Mutations in a minibinder against a hemerythrin-like protein

The starting design was a helical minibinder of 64 residues, modelled against a hemerythrin-like domain-containing protein from Actinomycetota.

Target sequence: MPDIVEIIKEQHRQVEELLTRVEEEDADQAALMQEVARLLLPHSEAEESFVYPAIRDLAAEQGDEVKDGIAEHHQVEEMLQNLLRGDAGDPGYGGTVAAIAGELRHHVQEEEEELLPILAERLDDVQREEMGRRFLEATTGSLPGDQADGEDGDEHAATRKELYEKAKEQHVPGRSRMNKQELADAVGES

Starting binder sequence: MREKIKAFLSSRNPNYTERLVEIAIDVFSKEKPSDEEDIELYFAMKDDGYTGKDYQDIFKYMAQ

Modelled complex:
Amino acid sequence: MPDIVEIIKEQHRQVEELLTRVEEEDADQAALMQEVARLLLPHSEAEESFVYPAIRDLAAEQGDEVKDGIAEHHQVEEMLQNLLRGDAGDPGYGGTVAAIAGELRHHVQEEEEELLPILAERLDDVQREEMGRRFLEATTGSLPGDQADGEDGDEHAATRKELYEKAKEQHVPGRSRMNKQELADAVGES
Amino acid sequence: MREKIKAFLSSRNPNYTERLVEIAIDVFSKEKPSDEEDIELYFAMKDDGYTGKDYQDIFKYMAQ
């Protein structure tokens, strides 16, 4: 089971890969920035909801760094939303893409250097794994096992409701008492 | 160009530096600034207290 630090870093690498692709010649910047928003917005929301509060509680001296991180999220989100509402031909579109990429790379570096070590140092393995499970659920709508079986290239994980309907069609016994992971295991074994 | 840039900057925030003005001149004097030049302008504006919206807006302003 990956822990919270590993999960956050992995999602950072996914966003950074999109940012690298957005810099390529002939890139569809609008489509790629929509993908950035799809990954970034749930990620930032989960960090502000329970990850940053935990860091602040574990290390009161990092309160200014947490505030800075939140402000950086909001600034990027505003620029990103304005970009996505506009047209690729608008003045400064490319400059805005570059600014978002630069801010995100700076933010990711600061977070991984200054904030994530607090979690690694001051939480035990069980606490980090539980936070990681919660983070994945908040950002992907699934537990770690839900992604692995038979759904290559799927852009989003199935919801519990979708998995329950599949289990019903397959006549899986006890399905009403299963959580999301149990349902995914039952239908994904086919 | 310098006076146009200063007009925008002062309209949004009086605290701009000459460093920011010079970086903005470099960006807006070029037909195609590099990503690094756009990023430098962004952080120079942030350092002087401008918002991301101000950054997006100066491009629209300079295109007028």

The binder met the target with its third and fourth helices. On helix 3, D35, D38, I39 and F43 lay along the target helix bearing G95, A98, G102 and H106, while Y42 and K46 made polar contacts around target E103. On helix 4, Y55 rested on target G95 and A99, Q56 reached target M79 and N82, and F59 and A63 met a target loop at G92 and P91.

All structures and effects on binding here were computed, judged from predicted complexes rather than measured. Each mutant was compared with its parent, the best design up to that point.

1. G52L was computed to be strongly unfavorable. In the parent, G52 on helix 4 only grazed target Q75 and M79; with leucine there, the binder could not be placed on the target with confidence. Glycine lets a helix approach another surface closely, and there was probably no room for a branched side chain.

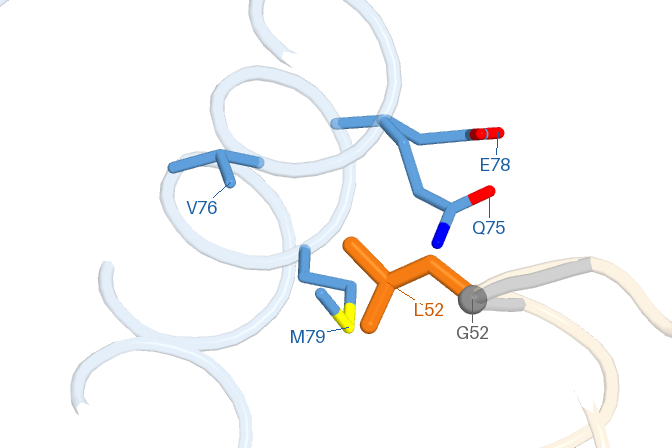
G52L laid onto the parent's pose, with the old residue in gray, the new one in orange and target Q75, V76, E78 and M79 in blue. These views use one predicted model apiece and draw its polar contacts as dashes; the text counts only contacts that most of the models share.

2. With Y42L, computed binding went down sharply. The tyrosine on helix 3 had hydrogen-bonded to target Q75 and E103 while lying against both, as well as M79 and A99. The mutant had no reliable docking. Leucine is shorter and has no hydroxyl, so it probably replaced neither the ring's packing nor the polar links.

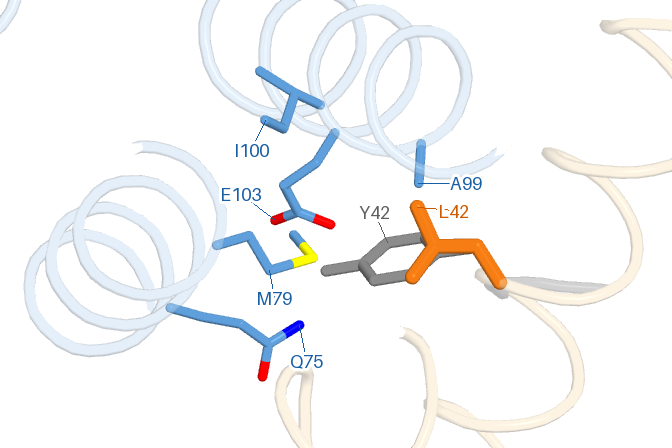
Y42L overlaid on the parent's pose, among target Q75, M79, A99, I100 and E103.

3. F59H lowered computed binding by a wide margin. F59 on helix 4 had covered G92 in the target loop, and the histidine mutant gave no convincing complex. A glycine leaves its backbone open to a flat hydrophobic ring, and the smaller, more polar histidine may have been a poor cover for it.

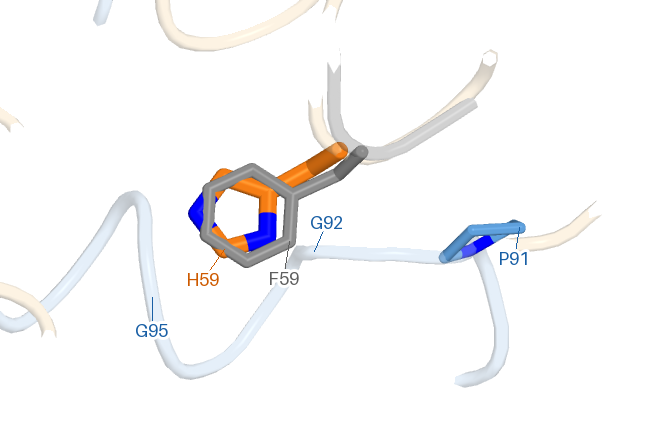
F59H set on the parent's pose, beside target P91, G92 and G95.

4. I39L was computed to be about neutral. Isoleucine on helix 3 touched target A98 and G102, whereas leucine touched only G102. Elsewhere, binder F43 lost its contact with target H106, and binder K46 lost its salt bridge to target E72. Those contacts apparently mattered little, but with no advantage to leucine, the parent kept I39.

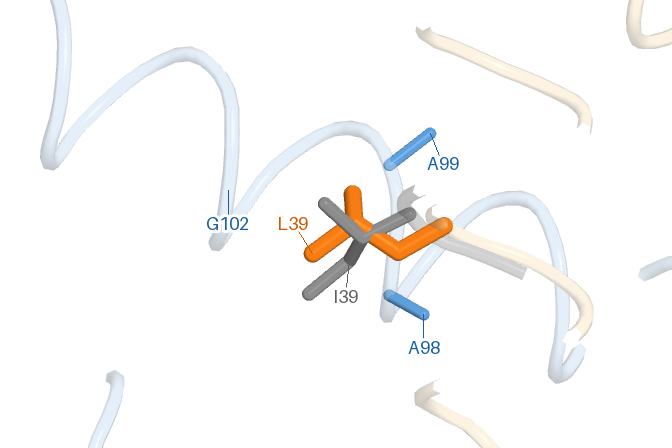
I39L with target A98, A99 and G102.

5. Computed binding fell steeply with Q56S. From helix 4, the glutamine had hydrogen-bonded to target N82 and the backbone of target M79, and had leaned on M79 and T96. The mutant's placement was uncertain. Serine can also form hydrogen bonds, but it was probably too short to reach these partners.

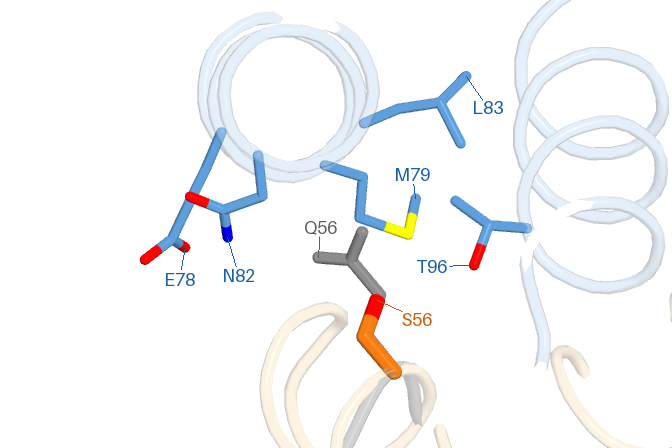
Q56S laid onto the parent's pose, near target M79, N82, L83 and T96.

6. Q56K was computed to be highly unfavorable. No dependable complex was predicted, so the lysine's contacts could not be read. Lysine has the length that serine lacked, but it replaces a neutral amide, able to both donate and accept hydrogen bonds, with a charged donor. Reach alone seemed insufficient at target M79 and N82.

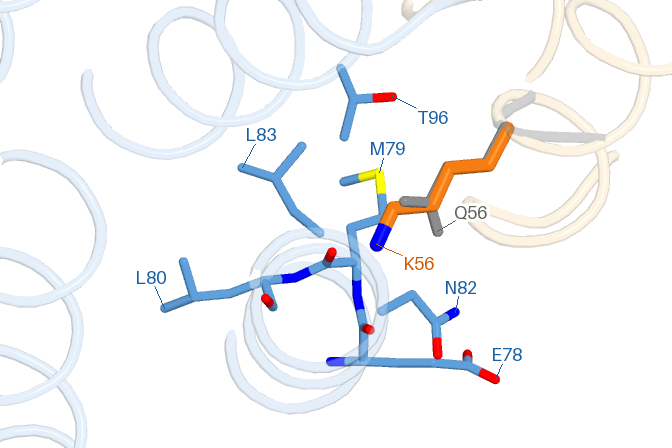
Q56K overlaid on the parent's pose, near target E78, M79, N82 and T96.

7. With K60F, computed binding went up sharply. The lysine on helix 4 had only brushed target P91, while the phenylalanine lay against both D90 and P91. Its neighbor on the binder, F59, also gained a contact with P91, although binder F43 lost touch with target H106. Aromatic rings stack well on proline, and fuller coverage of this loop probably explained the gain. The K60F mutant became the parent.

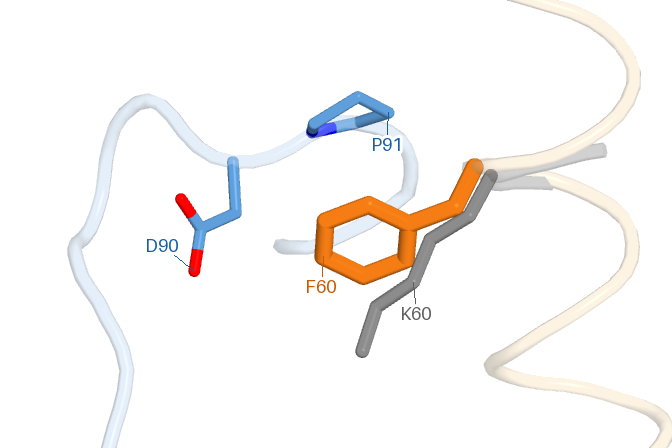
K60F beside target D90 and P91.

8. F59I, made on the new parent, was computed to be very unfavorable. F59 now spanned target P91 and G92, and isoleucine left the binder without a trustworthy position. Taken with the histidine mutant, this suggested that neither a ring nor hydrophobicity was enough alone, and that the loop suited a broad, flat, nonpolar side chain.

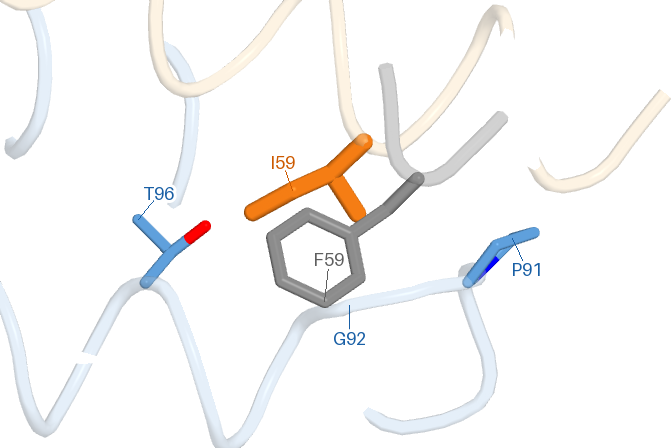
F59I with target P91, G92 and T96.

9. A63L sent computed binding far down. Alanine, near the end of helix 4, sat against target P91, and leucine sat against the same residue, so the contacts did not explain the loss. Extra bulk may have crowded a proline already flanked by binder F59 and F60.

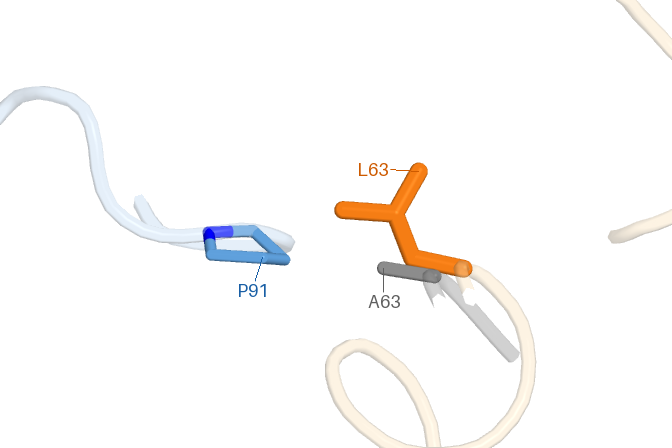
A63L next to target P91.

10. Y55D brought a large drop in computed binding. Y55 on helix 4 had lain over target G95 and A99 and hydrogen-bonded to the G95 backbone. With aspartate, the prediction settled on no clear binding mode. A short carboxylate could neither cover these small residues nor donate a hydrogen bond, and burying its charge would probably be costly.

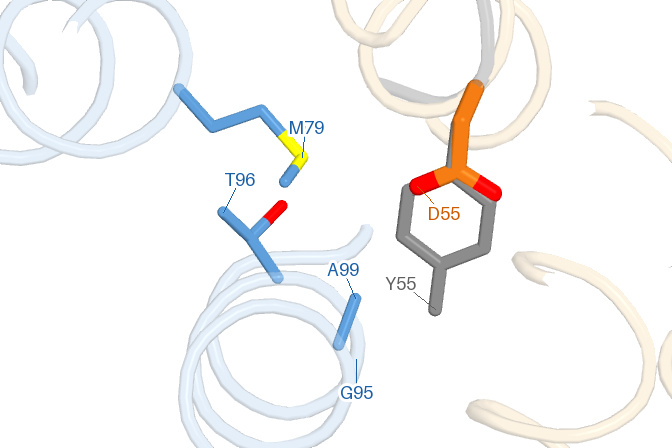
Y55D set on the parent's pose, with target M79, G95, T96 and A99.

11. Y55A was computed to be heavily unfavorable. Alanine removed the ring and hydroxyl that had engaged target G95 and A99, and the binder could not be docked reliably. Since alanine is uncharged and well suited to helices, the loss of the tyrosine itself was the likeliest cause shared with the aspartate mutant.

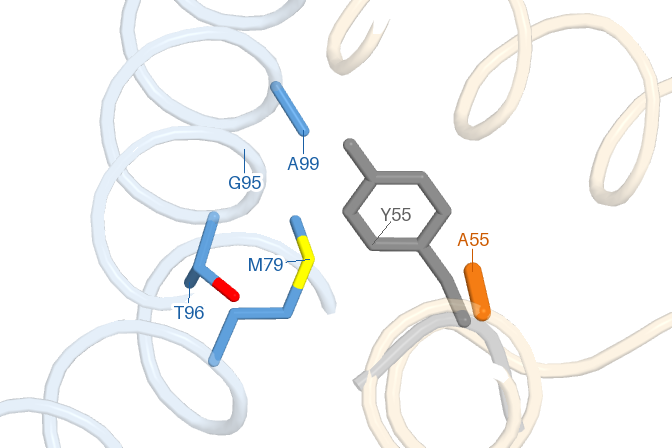
Y55A laid onto the parent's pose, facing target M79, G95, T96 and A99.

12. For Q56N, computed binding went down a long way. In this parent, Q56 rested against target M79, N82 and T96 and kept its hydrogen bonds to N82 and the M79 backbone. Asparagine offers the same amide on a chain one methylene shorter, yet it yielded no credible complex. Alongside serine and lysine, this implied that the site needed both the amide and glutamine's reach.

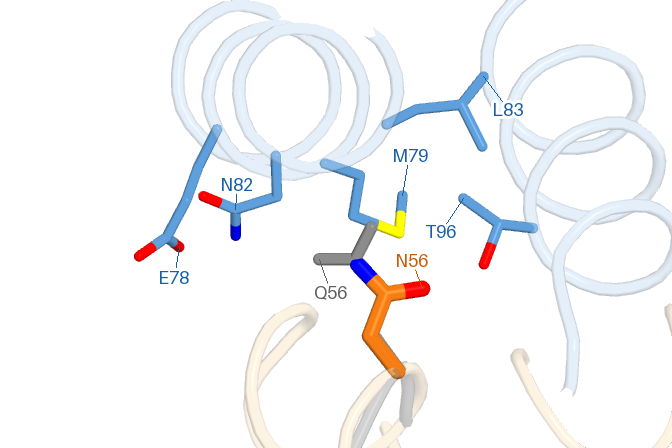
Q56N overlaid on the parent's pose, beside target M79, N82, L83 and T96.

13. G52A was computed to be unfavorable by a large margin. The added methyl group pressed against target Q75 and M79, which glycine had hardly reached, so more contact did not mean a better interface. As with leucine, a side chain here probably acted as a wedge between helix 4 and the target.

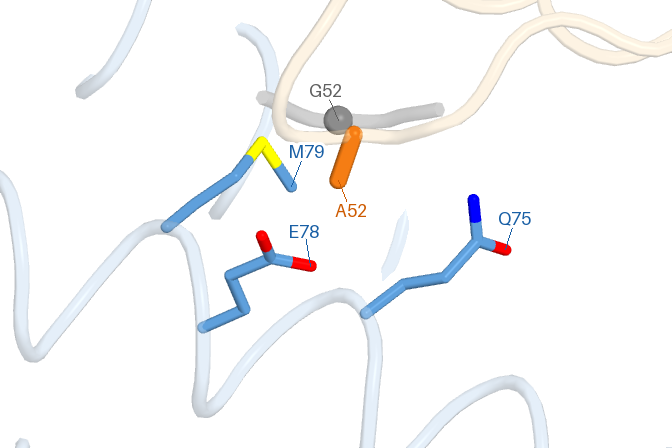
G52A with target Q75, E78 and M79.

14. Y55R cut computed binding severely. Where tyrosine had covered target G95 and A99 and bonded to the backbone, arginine gave no well-defined arrangement. Arginine is large and can donate hydrogen bonds, but it is also flexible and charged. All three replacements pointed to a need for tyrosine's rigid, neutral ring, though none separated the ring's role from the hydroxyl's.

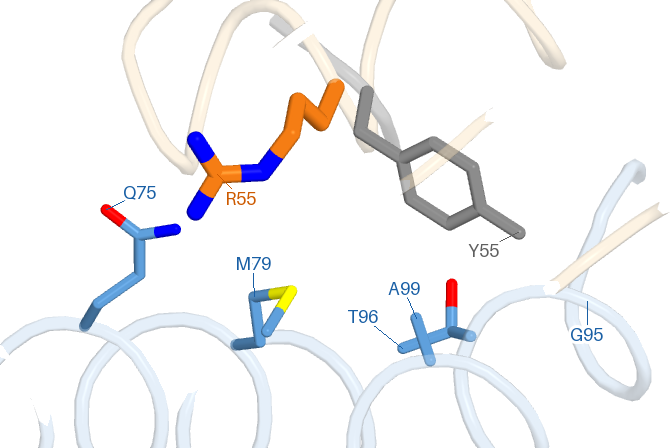
Y55R set on the parent's pose, among target Q75, M79, G95, T96 and A99.

15. D26N was computed to be favorable. The position lay on binder helix 2, and neither aspartate nor asparagine made consistent contact with the target, so the interface offered no explanation. Removing a negative charge may have eased long-range repulsion from this acidic target, or helped the binder's own fold. D26N joined K60F in the parent.

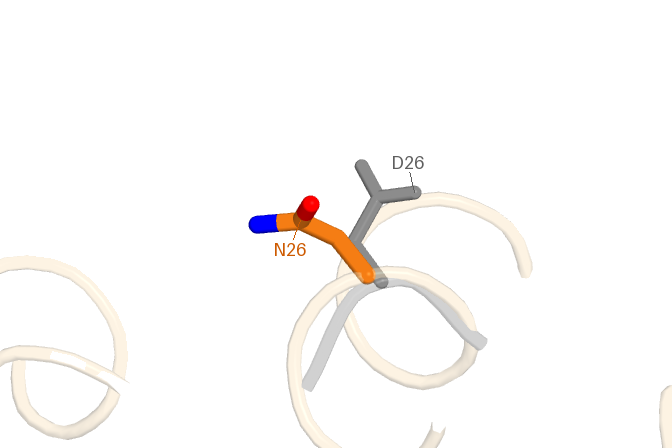
D26N on the binder, with no target residue near enough to be drawn.

16. Computed binding went up with D38F. The aspartate on helix 3 had touched only target G95, while phenylalanine extended across G95 and A98. These small residues form a shallow, nonpolar patch with no positive partner for a carboxylate, and a flat ring probably buried it better. The mutation was kept.

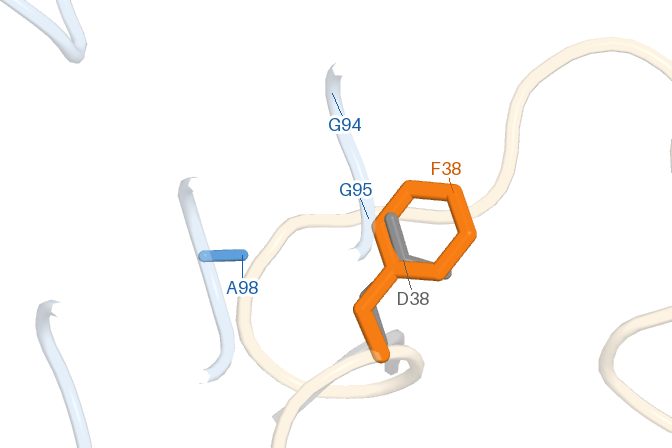
D38F with target G94, G95 and A98.

The best design overall carried D26N, D38F and K60F. Its computed binding was far above that of the start, and its interface was predicted with confidence.

Final binder sequence: MREKIKAFLSSRNPNYTERLVEIAINVFSKEKPSDEEFIELYFAMKDDGYTGKDYQDIFFYMAQ

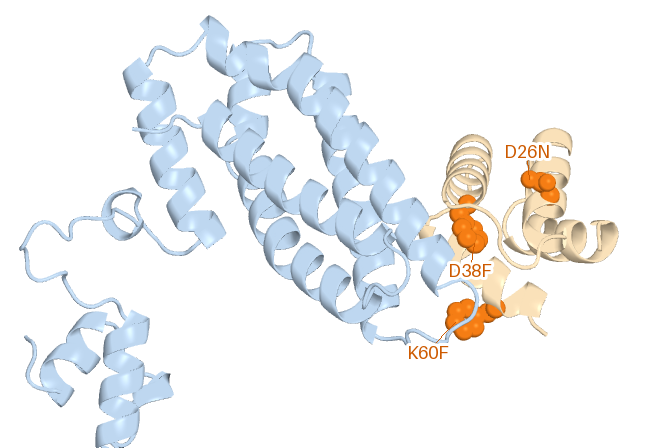
The whole final complex, with the target in pale blue, the binder in pale orange and the side chains changed by D26N, D38F and K60F as orange spheres.

The predictions favored a binder that laid aromatic rings over the target's small residues and exposed backbone. On the target helix, that meant binder F38 over G95 and A98, and binder Y55 over G95 and A99 with a hydrogen bond to the backbone. On the target loop from D90 to G92, it meant phenylalanines at binder positions 59 and 60, both touching P91.

The favored polar contacts came from side chains of matching reach: binder Y42 to target Q75 and E103, and binder Q56 to target N82 and the M79 backbone. Binder F43 and K46 also met target E103 in the final complex, by packing and a salt bridge respectively, but neither was varied. Binder position 39 accepted isoleucine or leucine, and away from the interface asparagine was preferred to aspartate at 26.

The predictions argued against enlarging binder G52, even to alanine, or placing leucine at 63. They also disfavored every replacement tried for the rings at binder positions 42, 55 and 59, whether aliphatic, polar or charged, and both shorter and charged substitutes for Q56.